# Side-chain replacements in a minibinder for an antibiotic biosynthesis monooxygenase

How does a protein grip a surface that offers few charges? This site on an antibiotic biosynthesis monooxygenase from the Terrabacteria group combines helices rich in alanine and isoleucine with a strand whose backbone can form hydrogen bonds. A partner faces both an oily surface and a polar edge.

Target sequence: MRDCEVPPYPILEAVMLQIKPGTASAFEAAFRQASPIIASMRGYGGHDLHRCLEIPGKYLLLVRWETLEDRAIASY

Starting minibinder: QSSLLKGGLVIFILFIEDEESIRELARRLKEAGDRNVLLIILAESEEDEEEAEKEVEKEAKKRKGKKVNVIIKRLN

Predicted starting complex, target first:
């Protein structure tokens, strides 16, 4: 039986991003600089950026939050 | 829809290449209201980068001290 601990960051935000294919390297560099800003937000519980190997410019951004109200709004 | 009224961070990812994209940047900043903003800007040229910086500074002054976090990467 696993630990009885309640996960501290139960909200998973999943955002699909389609970035102009010729700009992916610049986007990834910008996102690395953005990571600390995202991490400074209230309720932040971690994030991962996953690149789709099959579709140029397609990414999955996963961010964990403490509450639904903490989540970010992404627009591209 | 309520998340736009209650969210702590708004993330905009914008490609800047002409005056129309600068106007879109301004529109998005006004739309974000009092929220904290993270701008990820991918600029086509040095001139586009400079115009985006000017526009962000202009709009940021209107926000009564609310933060606009800007990350700009040039594509060329």
């Amino acid at each position: 039986m696993r630990d009885c601990e309640v996960p501290p960051y139960p909200i998973l935000e999943a955002v699909m991003l389609q970035i102009k294919p010729g700009t992916a390297s610049a986007f990834e560099a910008a996102f690395r600089q953005a990571s600390p800003i995202i991490a400074s937000m209230r309720g932040y519980g971690g994030h991962d950026l996953h690149r789709c190997l099959e579709i140029p410019g397609k990414y999955l951004l996963l961010v964990r939050w403490e509450t639904l109200e903490d989540r970010a709004i992404a627009s591209y | 829809q309520s998340s736009l009224l209650k969210g702590g961070l708004v993330i905009f990812i914008l490609f800047i290449e002409d005056e129309e994209s600068i106007r879109e940047l301004a529109r998005r900043l006004k739309e974000a209201g009092d929220r904290n903003v993270l701008l990820i800007i991918l600029a086509e040229s040095e001139e586009d980068e400079e115009e985006a910086e000017k526009e962000v500074e202009k709009e940021a002054k209107k926000r009564k001290g609310k933060k606009v976090n800007v990350i700009i990467k040039r594509l060329n």

The structures and binding outcomes here are computational estimates, and none has been measured.

The 76-residue binder presents three strands. The first pairs with target Ile73 and Ser75, while the second and third lie against the target's helices. Each variant makes two replacements in the template, meaning the best binder so far.

## Ile11Ala and Leu42Glu

What happens if we trim a side chain on strand 1 and put a charge on strand 2?

Prediction: The pair is computed to be strongly unfavorable, with no reliable binding pose. In the template, Ile11 touches target Ile38, Ala72 and Ala74, and Leu42 meets target Ala26 and Phe27. A cavity, a buried charge or both could be responsible.

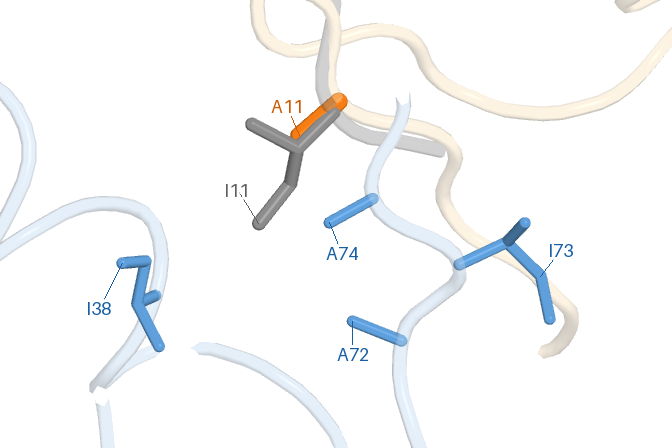
Ile11Ala overlaid on the template pose near target Ile38, Ala72 and Ala74, with the old side chain gray, the new orange and target residues blue. These views use one predicted model apiece and draw its polar contacts as dashes; the text counts only contacts that most of the models share.

## Ser3Glu and Leu9Ala

How about an acidic opening loop and a smaller residue on strand 1?

Prediction: This variant is computed to be unfavorable. Ala9 keeps target Met41 but loses Ala72 and the backbone bond to Ile73. Binder Ile11 shifts its backbone pairing to target Ala72, suggesting that the strand slips. Position 3 makes little contact either way.

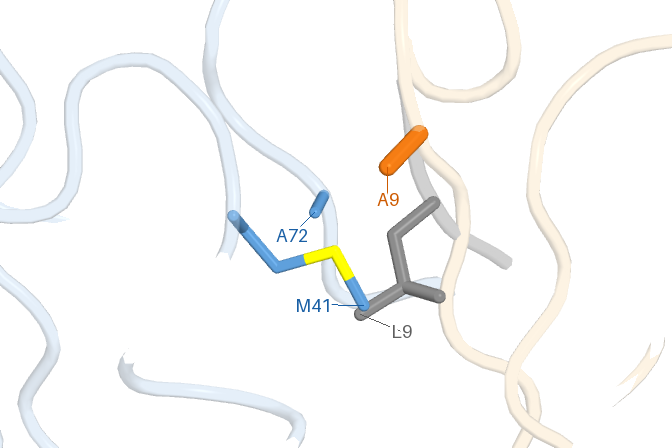
Leu9Ala beside target Met41 and Ala72.

## Lys6Pro and Leu38Tyr

What follows from a stiffer loop and an aromatic ring on strand 2?

Prediction: The computed effect is highly unfavorable, leaving no dependable pose. Binder Leu38 sits against target Ala34, Ile37 and Ile38, where tyrosine may fit poorly. Lys6 only grazes the target, but proline could distort its loop.

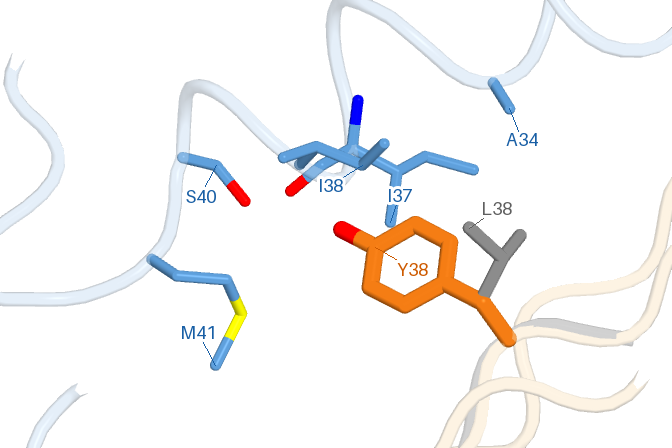
Leu38Tyr overlaid on the template pose near target Ala34, Ile37 and Ile38.

## Leu4Gln and Val10Arg

What if two apolar residues, in the loop and strand 1, turn polar?

Prediction: The change is computed to be favorable, and this variant becomes the template. Gln4 gives up leucine's contact with target Ile73, while Arg10 packs against that residue, which valine hardly reaches. Arginine's long hydrocarbon stem may take over the job.

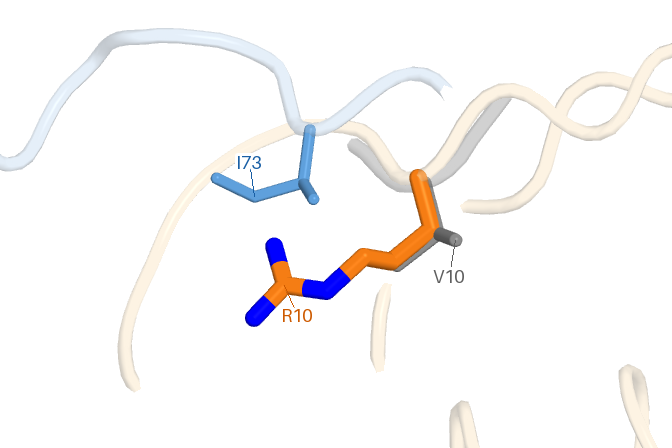
Val10Arg beside target Ile73.

## Leu9Val and Ile71Tyr

How does less bulk on strand 1 combine with more on strand 3?

Prediction: Together they are computed to be very unfavorable, and the pose becomes uncertain. Valine may fall short of target Ile38, Met41 and Ala72, which Leu9 touches. Tyrosine may crowd target Ala30, Gln33 and Ala34, where Ile71 rests.

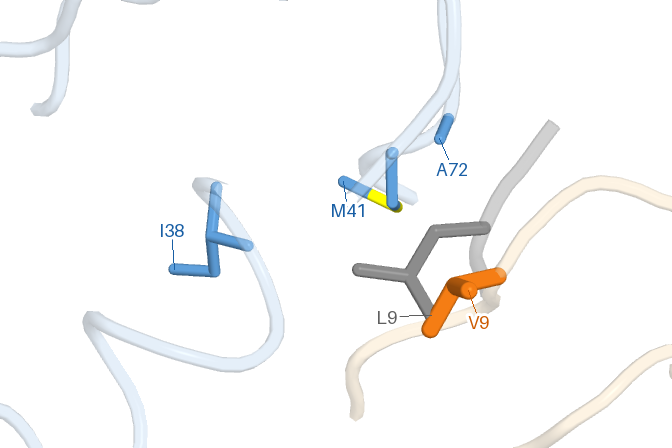
Leu9Val beside target Ile38, Met41 and Ala72.

## Leu38Ala and Leu42Asn

What if two leucines on strand 2 give way to a methyl and an amide?

Prediction: A strongly unfavorable result is computed, without a trustworthy pose. The leucines cover target Ala26, Phe27, Ala34, Ile37 and Ile38, an apolar stretch that small or polar groups probably shield poorly.

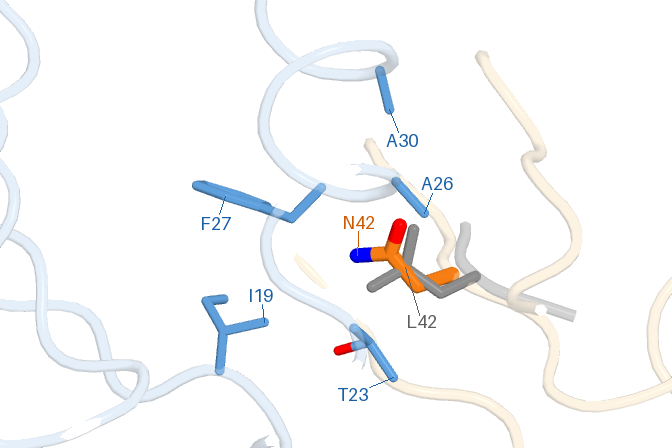
Leu42Asn beside target Ala26 and Phe27.

## Asn69Phe and Leu75Val

What comes of a ring on strand 3 and a shorter side chain in the following loop?

Prediction: These replacements are computed to be favorable and enter the template. Phe69 retains the contact with target Ile37, plausibly suiting it better than an amide does, and Val75 retains target Thr23. Elsewhere, the binder's opening loop engages target Ser40, Met41 and Arg42.

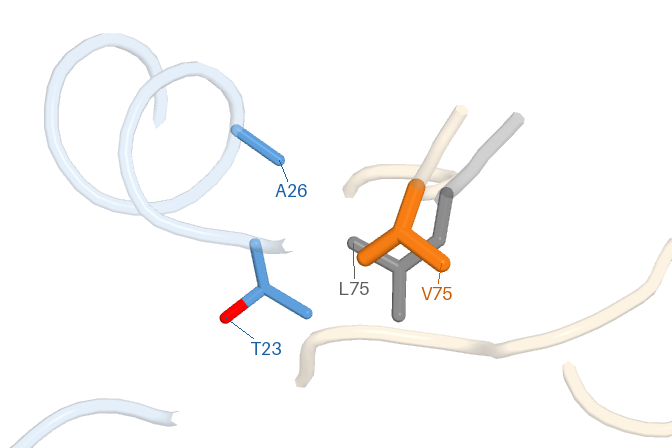
Leu75Val beside target Thr23 and Ala26.

## Leu9Ile and Lys73Val

How do beta-branched residues fare on strands 1 and 3?

Prediction: Here they are computed to be highly unfavorable. Ile9 keeps target Met41 but loses Ala72 and the backbone bond to Ile73, so shape may matter as much as size. Binder Val73 keeps target Ala26 and Ala30, but loses Ala29 and lysine's hydrogen bond to Gln33.

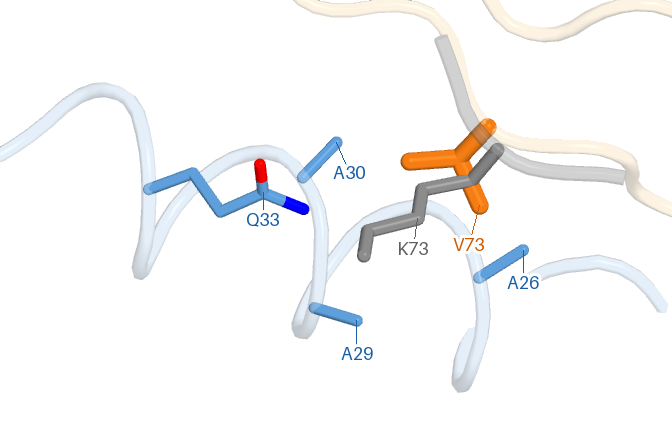
Lys73Val beside target Ala26, Ala29, Ala30 and Gln33.

## Leu5Tyr and Lys73Met

What about an aromatic in the loop and an uncharged, flexible chain on strand 3?

Prediction: The outcome is computed to be favorable, and both replacements are carried forward. Tyr5 preserves backbone bonds to target Ser40 and Arg42 and packing against Met41, and adds packing against Ser40. Met73 covers target Ala26, Ala29 and Ala30 as lysine does, so the lost bond to Gln33 appears dispensable.

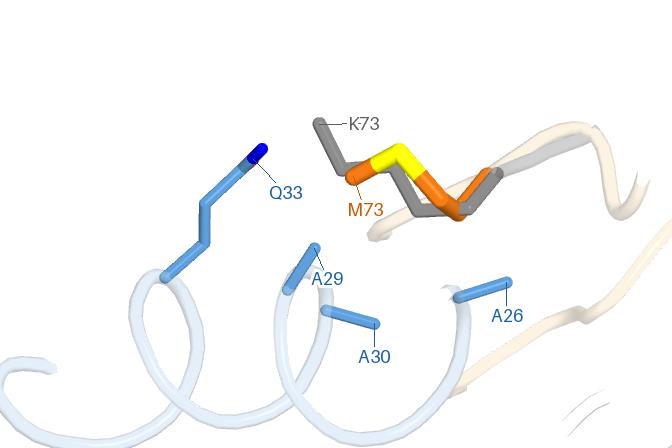
Lys73Met beside target Ala26, Ala29, Ala30 and Gln33.

## Phe12Ile and Arg35Lys

What if strand 1 loses a ring and a loop swaps one positive residue for another?

Prediction: The variant is computed to be roughly neutral, so the template stands. Ile12 only brushes target Ser75, where phenylalanine packs, and Lys35 loses a marginal contact with target Ile73. A hydrogen bond from binder Arg28 to target Ser75 may help compensate.

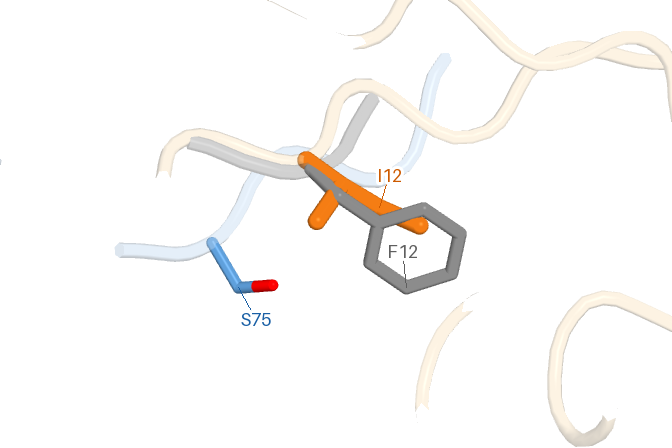
Phe12Ile beside target Ser75.

## Leu38Glu and Phe69Tyr

How does the site receive a carboxylate on strand 2 and a hydroxyl on strand 3?

Prediction: This combination is computed to be very unfavorable, and no convincing pose emerges. Both original residues touch target Ile37, and Phe69 also reaches target Met41. Stripping water from polar groups there is probably costly.

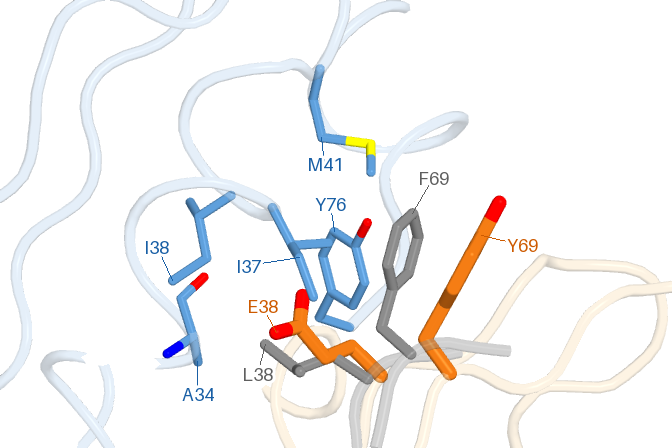
Leu38Glu and Phe69Tyr beside target Ile37, Ile38 and Met41.

## Tyr5Asp and Ile71Ser

What do small polar residues do in the loop and strand 3?

Prediction: Their computed effect is strongly unfavorable. Asp5 loses tyrosine's hold on target Ser40, Met41 and Arg42. Ser71 hydrogen-bonds to target Gln33 and the Ala30 backbone, but forfeits isoleucine's packing along that helix. The new bonds apparently cannot repay these losses.

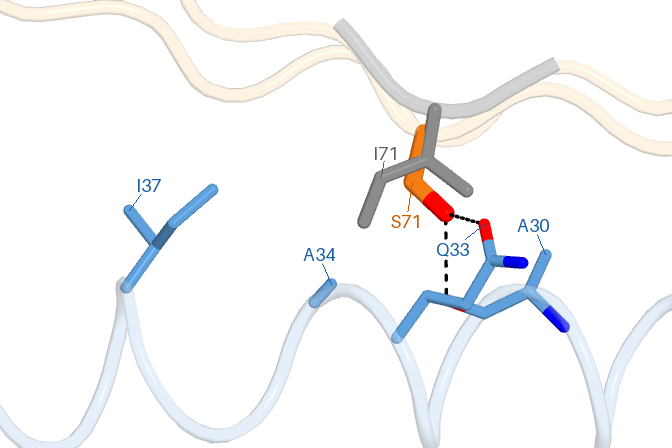
Ile71Ser beside target Ala30, Gln33, Ala34 and Ile37.

## Ile11Ser and Leu38Ile

What if strand 1 gains a hydroxyl while a branch moves on strand 2?

Prediction: The two are computed to be highly unfavorable, with no credible pose. Serine probably cannot fill isoleucine's place among target Ile38, Ala72 and Ala74, though reshaping binder Leu38 beside target Ile37 may also contribute.

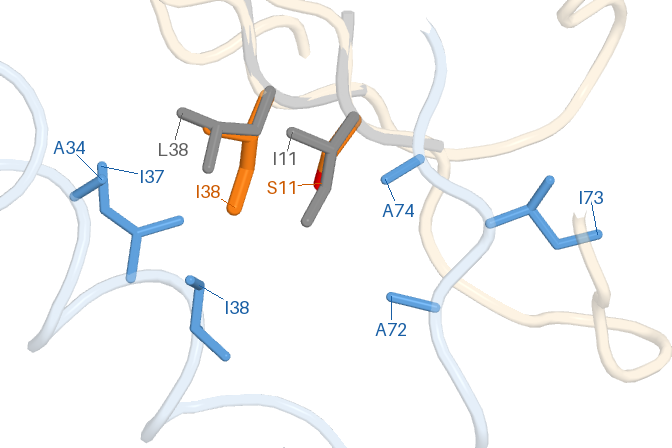
Ile11Ser and Leu38Ile overlaid on the template pose near target Ile37, Ile38, Ala72 and Ala74.

## Tyr5Gln and Ile11Phe

What results when the loop loses a ring and strand 1 gains one?

Prediction: An unfavorable outcome is computed. Phe11 keeps its backbone bonds and target Ala74, but trades target Ile38 and Ala72 for Phe31. Gln5 releases target Ser40 through Arg42, so the cost could lie at either position.

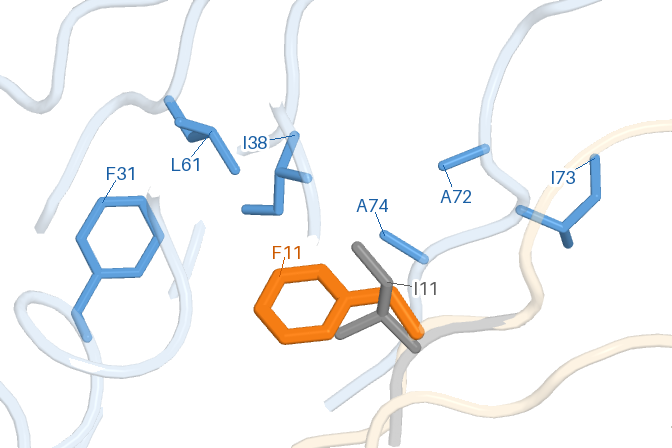
Ile11Phe beside target Phe31, Ile38, Ala72 and Ala74.

## Tyr5Gly and Leu38Tyr

How does a glycine in the loop pair with a tyrosine on strand 2?

Prediction: The pairing is computed to be very unfavorable, and the binder cannot be placed reliably. Glycine removes the side chain lying against target Ser40 and Met41 and may loosen the loop. Tyr38 may again fit poorly beside target Ile37.

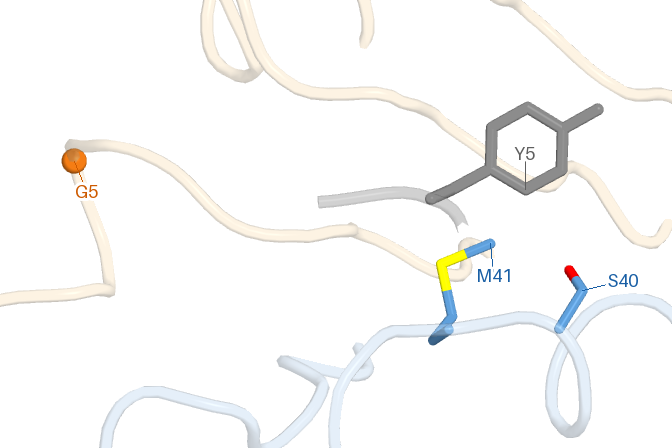
Tyr5Gly overlaid on the template pose near target Ser40 and Met41.

## Ile11Val and Phe69Tyr

What about one carbon fewer on strand 1 and one oxygen more on strand 3?

Prediction: These small changes are computed to be strongly unfavorable. Val11 shifts its backbone bonds from target Ile73 and Ser75 to Ala72 and Ala74, suggesting another slipped strand. Tyr69 keeps target Ile37 but loses Met41, and binder Tyr5 leaves target Ser40.

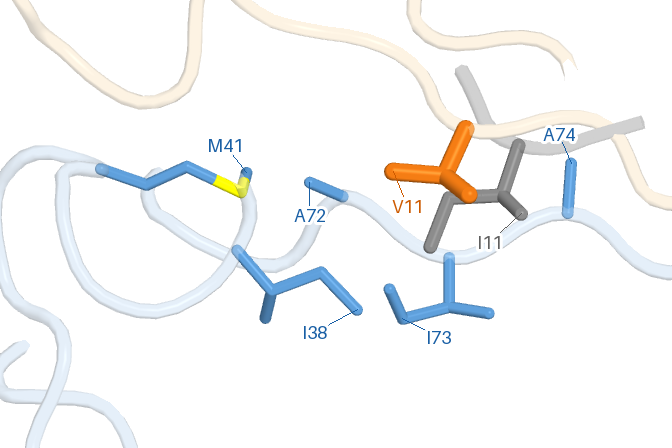
Ile11Val beside target Ile38, Ala72, Ile73 and Ala74.

## The resulting design

The best design carries Leu4Gln, Leu5Tyr, Val10Arg, Asn69Phe, Lys73Met and Leu75Val, and its binding is computed to be far more favorable than the starting design's.

Final sequence: QSSQYKGGLRIFILFIEDEESIRELARRLKEAGDRNVLLIILAESEEDEEEAEKEVEKEAKKRKGKKVFVIIMRVN

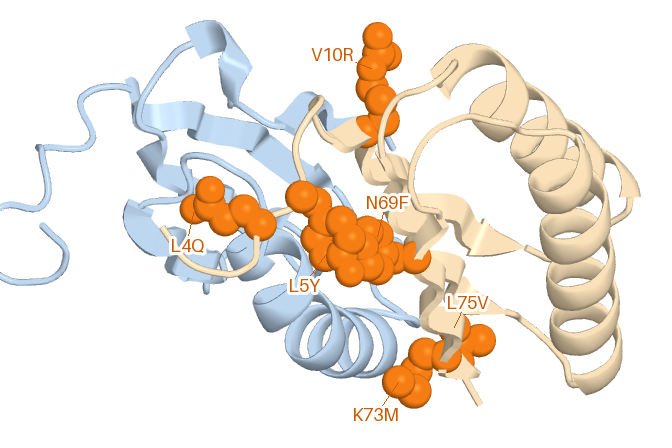
The final complex, with the target pale blue, the binder pale orange and replaced side chains as orange spheres.

## What does this target want?

Because replacements come in pairs, preferences at single positions are inferences. The predictions favor a first strand paired with target Ile73 and Ser75 through binder Leu9, Ile11 and Ile13, with Arg10 alongside. Over the target's helices, they favor apolar cover from binder Leu38, Leu42, Phe69, Ile71 and Met73. In the opening loop, they favor a large residue such as Tyr5 against target Ser40 and Met41.

They argue against reshaping binder positions 9, 11 and 38, even conservatively, and against polar groups at 42, 69 and 71. Glycine, aspartate and glutamine at position 5 also appear best avoided, as does trading well-fitted apolar packing for extra side-chain hydrogen bonds.